# Side-chain replacements in a nanobody against a DUF5615 protein

The target was a DUF5615 domain-containing protein from unclassified Deltaproteobacteria.

Target sequence: MSRATDRQILEYARDEQHIVITLDSDFHAILAVDNLDSPSVVRIRQEGLRGPELAKLLEKIRSRIGKQLENGAMATITEKTMRIRKIPLQESD

Starting nanobody, numbered sequentially along the chain: QVQLVETGGGLVQPGGSLRLSCTASGFTVSDYNMTWYRQAPGKQRELVAVITDIDGRTNYTDSVRGRFTISRDNTKNMVYLQMNSLKPEDTAVYYCNVLWSSSWGQGTQVTVSS

This is the structural model for those sequences.
Amino acid sequence: MSRATDRQILEYARDEQHIVITLDSDFHAILAVDNLDSPSVVRIRQEGLRGPELAKLLEKIRSRIGKQLENGAMATITEKTMRIRKIPLQESD
Amino acid sequence: QVQLVETGGGLVQPGGSLRLSCTASGFTVSDYNMTWYRQAPGKQRELVAVITDIDGRTNYTDSVRGRFTISRDNTKNMVYLQMNSLKPEDTAVYYCNVLWSSSWGQGTQVTVSS
């Protein structure tokens, strides 16, 4: 998938106030390079999640970090951890 | 103990090239999105390049795209920044970091001047 297409996806999600959920690391890299303050992007680093397991994980994400995601954040979810950082990564002091 | 040490800075004429190196210890560089940032005097630190974890795709800010190349050597646990066609505007202290970290090392000074 081209990076121009990934930027279009981020632009659409920002304009619609959507959170992006992805398996791909490219969206976090673009948030960083372009120093974007939205949309929030959640990267899931767990493979083989389907149906009920994925729904359960998404609910856990919403309940634990939903407020942070509403305020602009990038997050990485592994089997054992949820790592999160507020965006934009580079703010005025 | 996690540590990142930047080297390779120096004084270079406009149009010249430098390669910066970042030696990582205490973690494996391919497990993280790795970055180069720079900070010019009186300015905020700005990101210039990212190399993604596992598959190593690269991203650059517009000001350096086509001139700078981020890369890594997983066997040496190192990250590099190849800087070509250097301009006076590239003068800064350059820092290597993990994307998720707000802790900074000493950096390495790059000065582009006639």

All structures and binding effects described here were computed, not measured.

## 1. R57H+W100N

The binder's Arg57 (CDR2) formed salt bridges with target Asp24 and Asp26, while its Trp100 (CDR3) packed against target His28 and the strand segments Met74–Thr76 and Arg83–Arg85. R57H+W100N was predicted to reduce binding greatly relative to the reference, the best design so far and initially the starting nanobody. No reliable pose emerged. Lost charge, lost aromatic surface or both could have been responsible.

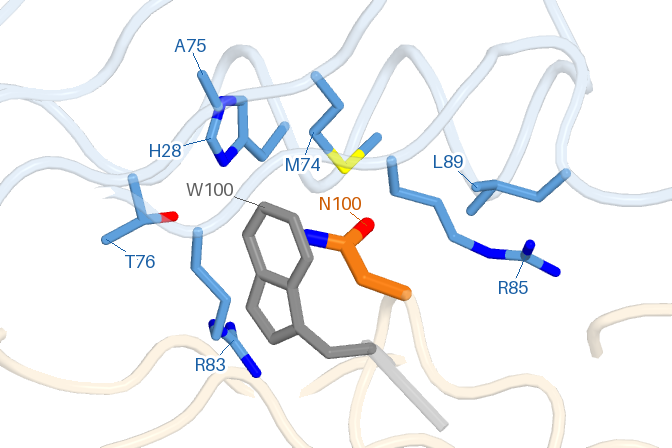
W100N near target His28, Met74, Arg83 and Arg85, with the old side chain gray, the new one orange and target residues blue. Only one of the repeated predictions is pictured each time, with dashes for its possible hydrogen bonds; the text follows the consensus of the predictions, so the two can differ.

## 2. T52V+W100G

The binder's Thr52 (CDR2) rested against target Ser25, and its Trp100 covered the strands. The mutant was predicted to associate far less readily than the reference. It could not be placed confidently. Removing both a hydroxyl and a large ring probably cost polar fit and packing, in unknown proportions.

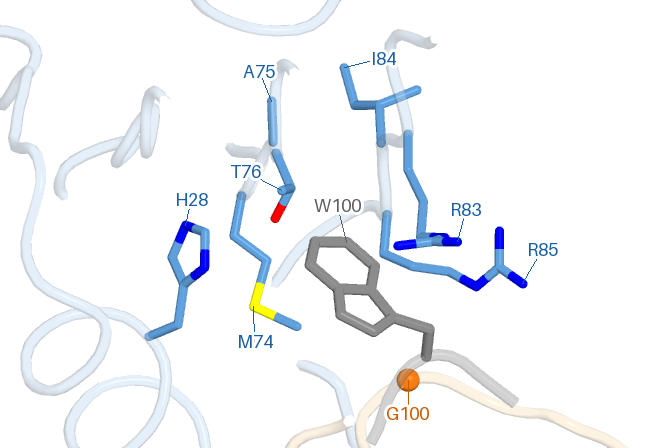
W100G, laid onto the earlier design's pose, near target His28, Met74 and Arg85.

## 3. D31E

The binder's Asp31 (CDR1) only grazed target Arg45. For D31E, predicted binding was about steady, and the reference was retained. Glu31 made a backbone hydrogen bond to that arginine, but lengthening the acid apparently added little.

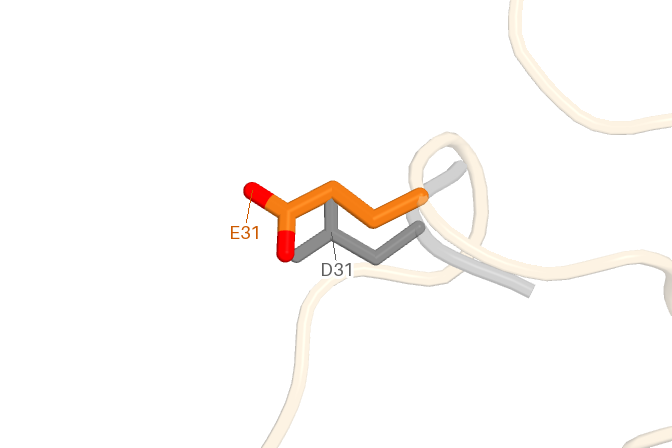
D31E, with no target residue close enough to be drawn.

## 4. L99G+W100F

In CDR3, the binder's Leu99 packed against target Met74 and Leu89, beside Trp100 on the strands. In this binder, L99G+W100F reduced predicted binding sharply. The pose was uncertain. Phenylalanine preserved an aromatic ring, whereas glycine removed a hydrophobic side chain and may have loosened the loop, but their effects were not separated.

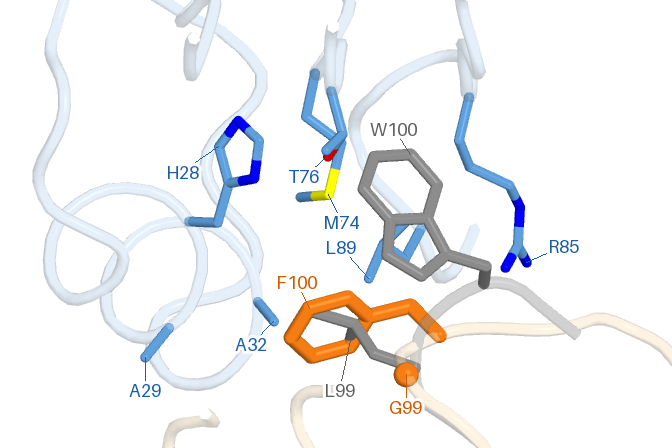
L99G+W100F near target His28, Met74, Arg85 and Leu89.

## 5. D53S

The binder's Asp53 (CDR2) formed salt bridges with target Arg43 and Arg45. The D53S mutant was expected to associate much less readily than the reference. No dependable complex was obtained. Neutral serine cannot balance the arginines' charge, which suggested that this acid was an anchor.

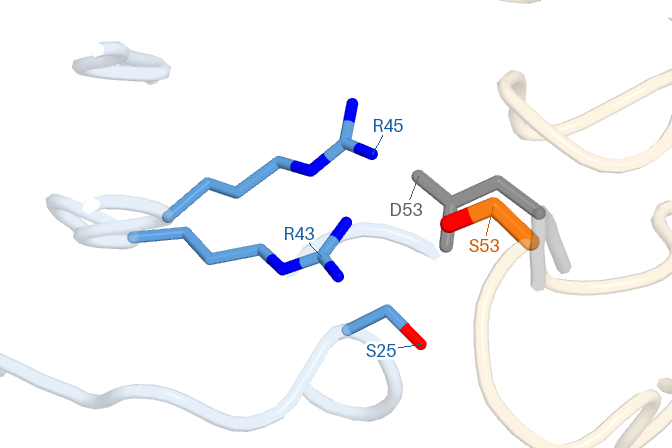
D53S near target Ser25, Arg43 and Arg45.

## 6. V50H+D55E

In CDR2, the binder's Val50 packed against the target's helical Ala29 and Val33, and its Asp55 brushed target Ser25. For V50H+D55E, predicted binding was far lower. The mutant had no well-defined pose. A polar ring may have suited the small hydrophobic patch poorly, although the longer acid could also have contributed.

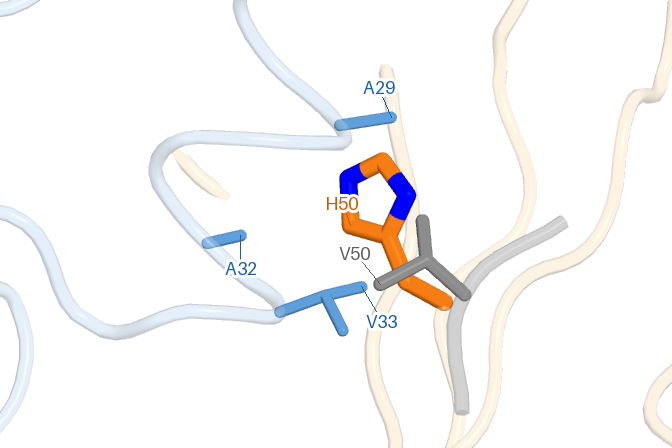
V50H near target Ala29, Ala32 and Val33.

## 7. T58P

The binder's Thr58 (CDR2) lightly touched target Arg3. T58P was predicted to boost binding, and the mutant became the reference. Pro58 made no persistent target contact, so its contacts did not explain the gain. Proline restricts the backbone and may have steadied CDR2.

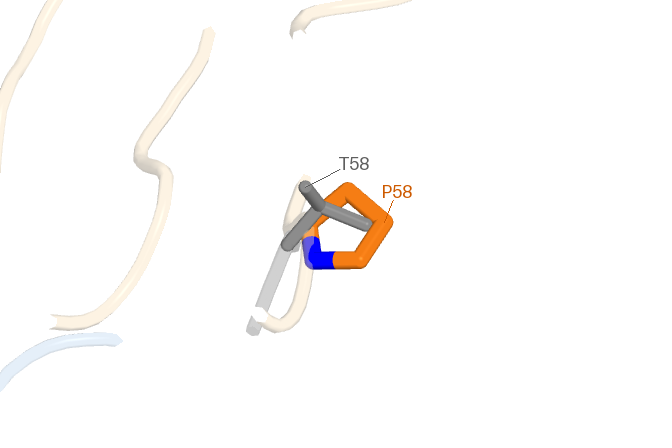
T58P, with no target residue near enough to appear.

## 8. V50F

The binder's Val50 lay against target Ala29 and Val33. The V50F mutant was predicted to associate less readily than the reference. Phe50 packed against target His28, Ala29 and Ala32 but no longer Val33. Elsewhere, binder Asn33 gained a hydrogen bond to target Ser25, and binder Ile54 packed against target Arg45. Like histidine, the ring was probably too bulky for valine's place, and the new contacts did not compensate.

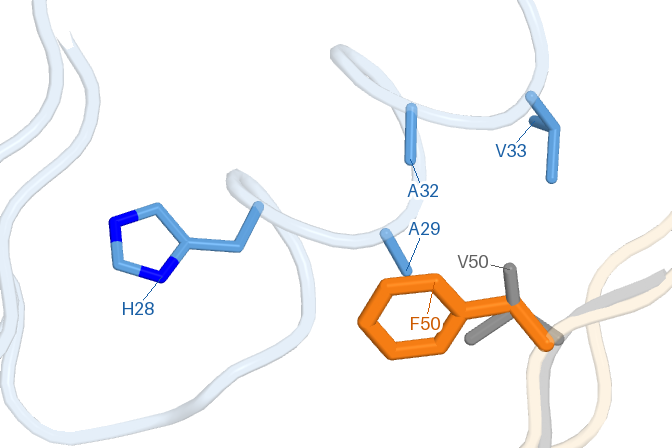
V50F near target His28, Ala29, Ala32 and Val33.

## 9. N59P

The binder's Asn59 (CDR2) also packed against target Ala29 and Val33. For N59P, computed binding was much lower. No convincing pose was found. Proline lacks a backbone amide hydrogen and, although favorable one position earlier, may have distorted the chain here.

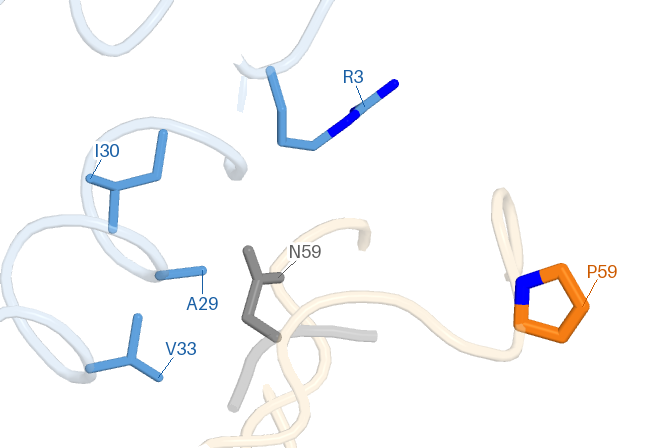
N59P, laid onto the earlier design's pose, near target Ala29, Ile30 and Val33.

## 10. R57T+W100G

The binder's Arg57 paired with target Asp26 but lay near the like-charged target Arg3, while its Trp100 still covered the strands. Together, the replacements reduced predicted binding. Thr57 only skimmed those target residues. Gly100 made a backbone hydrogen bond to target Arg85, while binder Leu99 lost its own. The missing ring packing was a plausible cause, though it was not isolated.

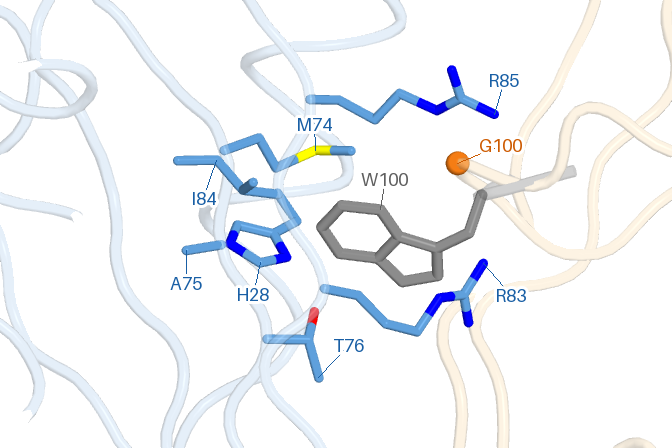
W100G near target His28, Met74, Thr76 and Arg85.

## 11. T52V

The binder's Thr52 packed against target Ser25. Carrying T52V alone, the mutant was expected to associate less readily than the reference. Val52 made only glancing contact with target Ser25, Asp26 and Ala29. Because valine resembles threonine in shape, the hydroxyl probably mattered at this polar site.

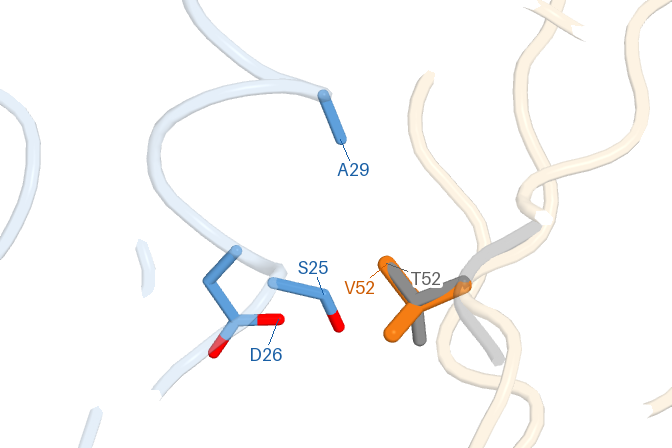
T52V near target Ser25, Asp26 and Ala29.

## 12. R57Q

The binder's Arg57 formed a salt bridge with target Asp26, close to target Arg3. For R57Q, predicted binding was essentially steady, and the reference was kept. Gln57 touched both only lightly, so lost attraction may have been offset by relieved repulsion. This tolerance pointed toward position 100 as the main liability in the earlier mutants that replaced Arg57.

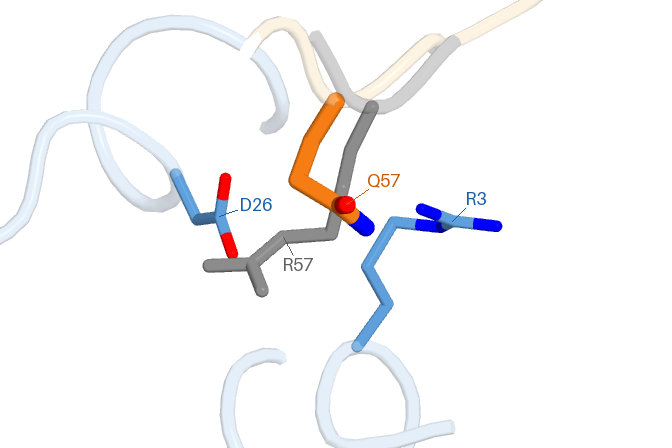
R57Q near target Arg3 and Asp26.

## 13. T52S+L99H

The binder's Thr52 contacted target Ser25, while its Leu99 packed against target Met74 and made a backbone hydrogen bond to target Arg85. T52S+L99H was predicted to reduce binding severely. The pose was unresolved. Serine kept the hydroxyl but lost a methyl group, and histidine brought polarity to a hydrophobic contact; either could have been costly.

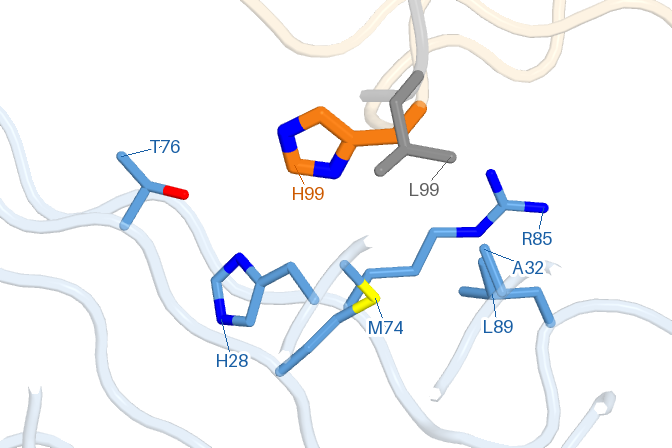
L99H near target His28, Met74, Arg85 and Leu89.

## 14. T52K

The binder's Thr52 sat against Ser25 on the target helix. The T52K mutant was predicted to associate far less readily than the reference. It yielded no trustworthy pose. Although target Asp26 offered an opposite charge nearby, lysine was probably too long for the space.

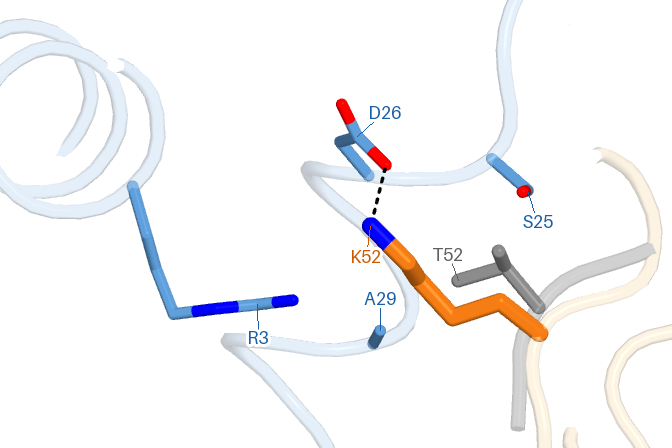
T52K near target Arg3, Ser25, Asp26 and Ala29.

## 15. N33I+T52F

The binder's Asn33 (CDR1) lightly touched target Ser25, His28 and Ala29, and its Thr52 packed against the same serine. For N33I+T52F, modelled binding was far lower. Its placement remained uncertain. Exchanging small polar side chains for larger hydrophobic ones may have crowded the helix and left polar groups unpaired.

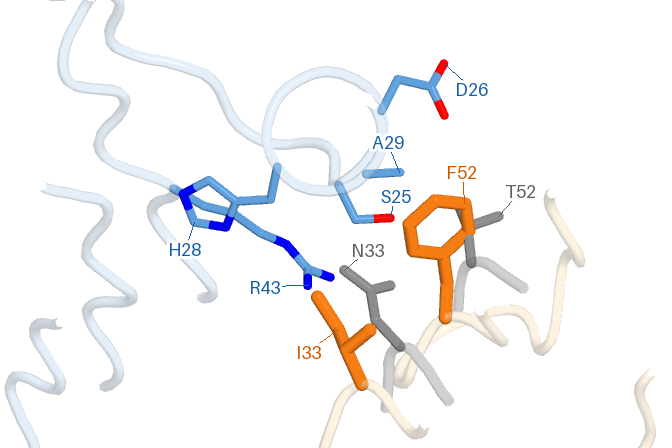
N33I+T52F near target Ser25, Asp26, His28 and Ala29.

## 16. T28S+W100F

The binder's Thr28 (CDR1) had no lasting target contact, whereas its Trp100 packed against target His28 and the strands. T28S+W100F boosted predicted binding, and the mutant became the reference. Ser28 likewise made no lasting contact. Phe100 retained tryptophan's partners and added a backbone hydrogen bond to target Arg83, while binder Leu99 gained packing against target His28. The smaller ring may have seated better, although neither replacement was tested alone. Its tolerance here implicated L99G in the earlier L99G+W100F result.

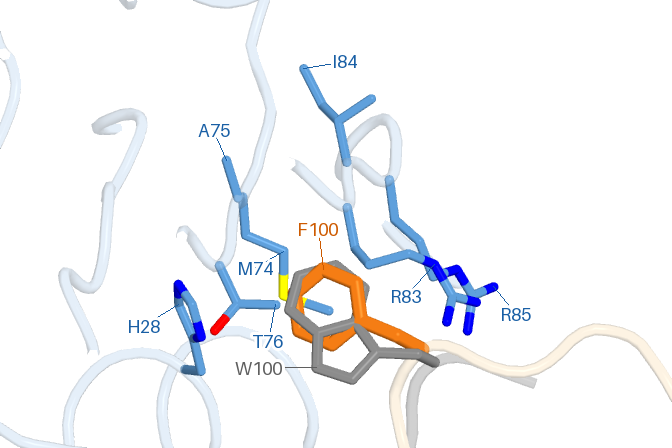
W100F near target His28, Met74, Arg83 and Arg85.

## 17. P58S+F100R

The binder's Pro58 now made a backbone hydrogen bond to target Arg3, and its Phe100 lay across the strands. The mutant was expected to associate much less readily than the reference. No confident binding mode emerged. Arginine at position 100 may have been repelled by target Arg83 and Arg85, while serine may have relaxed CDR2.

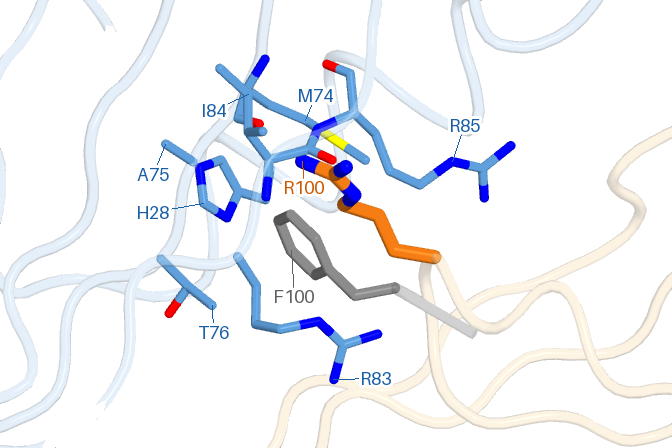
F100R, laid onto the earlier design's pose, near target His28, Met74, Arg83 and Arg85.

## 18. T52N

The binder's Thr52 still rested on target Ser25. For T52N, predicted binding was lower. Yet Asn52 formed hydrogen bonds with target Ser25 and Asp26, and binder Arg57 gained packing against target Arg3. These contacts did not explain the decline. With the other replacements at this position, the result suggested that threonine's compact, branched shape mattered alongside its hydroxyl.

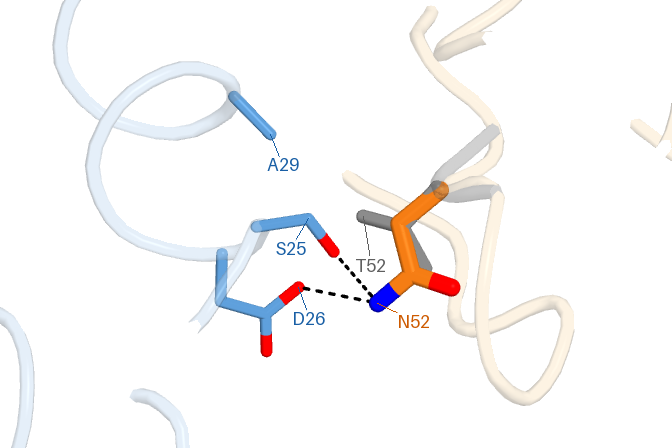
T52N near target Ser25, Asp26 and Ala29.

## 19. I54H+S101D

The binder's Ile54 (CDR2) grazed target Arg43, and its Ser101 (CDR3) grazed target Arg83 and Arg85. I54H+S101D was predicted to boost binding, and the mutant became the reference. His54 only brushed target Arg45, whereas Asp101 formed a salt bridge with target Arg83. That charge pairing was the likelier explanation, although the replacements were not separated.

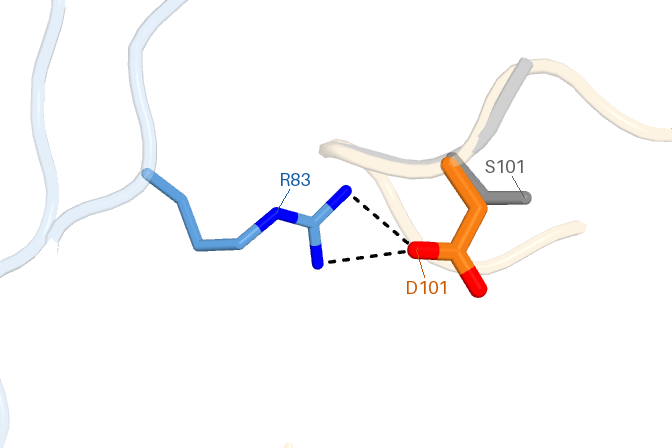
S101D near target Arg83.

## What the predictions favored

The best design carried T28S+I54H+T58P+W100F+S101D. It was predicted to bind far better than the starting nanobody, with a confidently modelled interface.

Final sequence: QVQLVETGGGLVQPGGSLRLSCTASGFSVSDYNMTWYRQAPGKQRELVAVITDHDGRPNYTDSVRGRFTISRDNTKNMVYLQMNSLKPEDTAVYYCNVLFDSSWGQGTQVTVSS

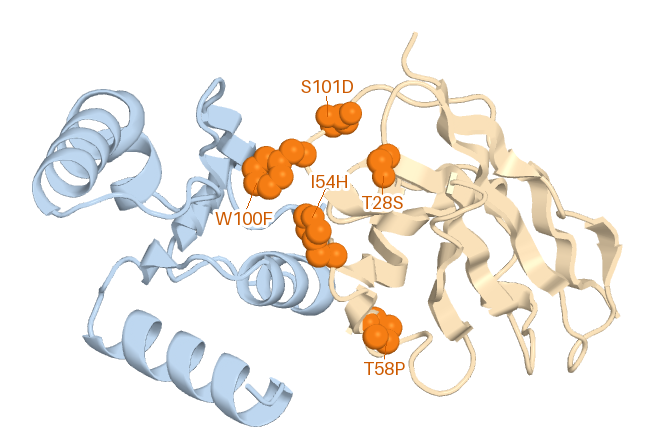
The whole final complex, with the target pale blue, the binder pale orange and side chains differing from the start as orange spheres.

On the target's strands and adjoining His28, the predictions favored an aromatic residue at binder position 100, with phenylalanine in the best design, beside hydrophobic Leu99. They also favored acids facing target arginines: binder Asp53 against Arg43 and Arg45 and, less certainly, binder Asp101 against Arg83.

Along the target helix, compact side chains were preferred: binder Val50 against target Ala29 and Val33, and binder Thr52 against target Ser25. Proline was favored at binder position 58, while positions 31 and 57 tolerated glutamate and glutamine, respectively.

The predictions argued against rings at binder position 50, every tested alternative to Thr52, loss of the charge at 53 and proline at 59. Glycine or polar side chains at 99 and 100 also fared poorly, though only in combination with other replacements.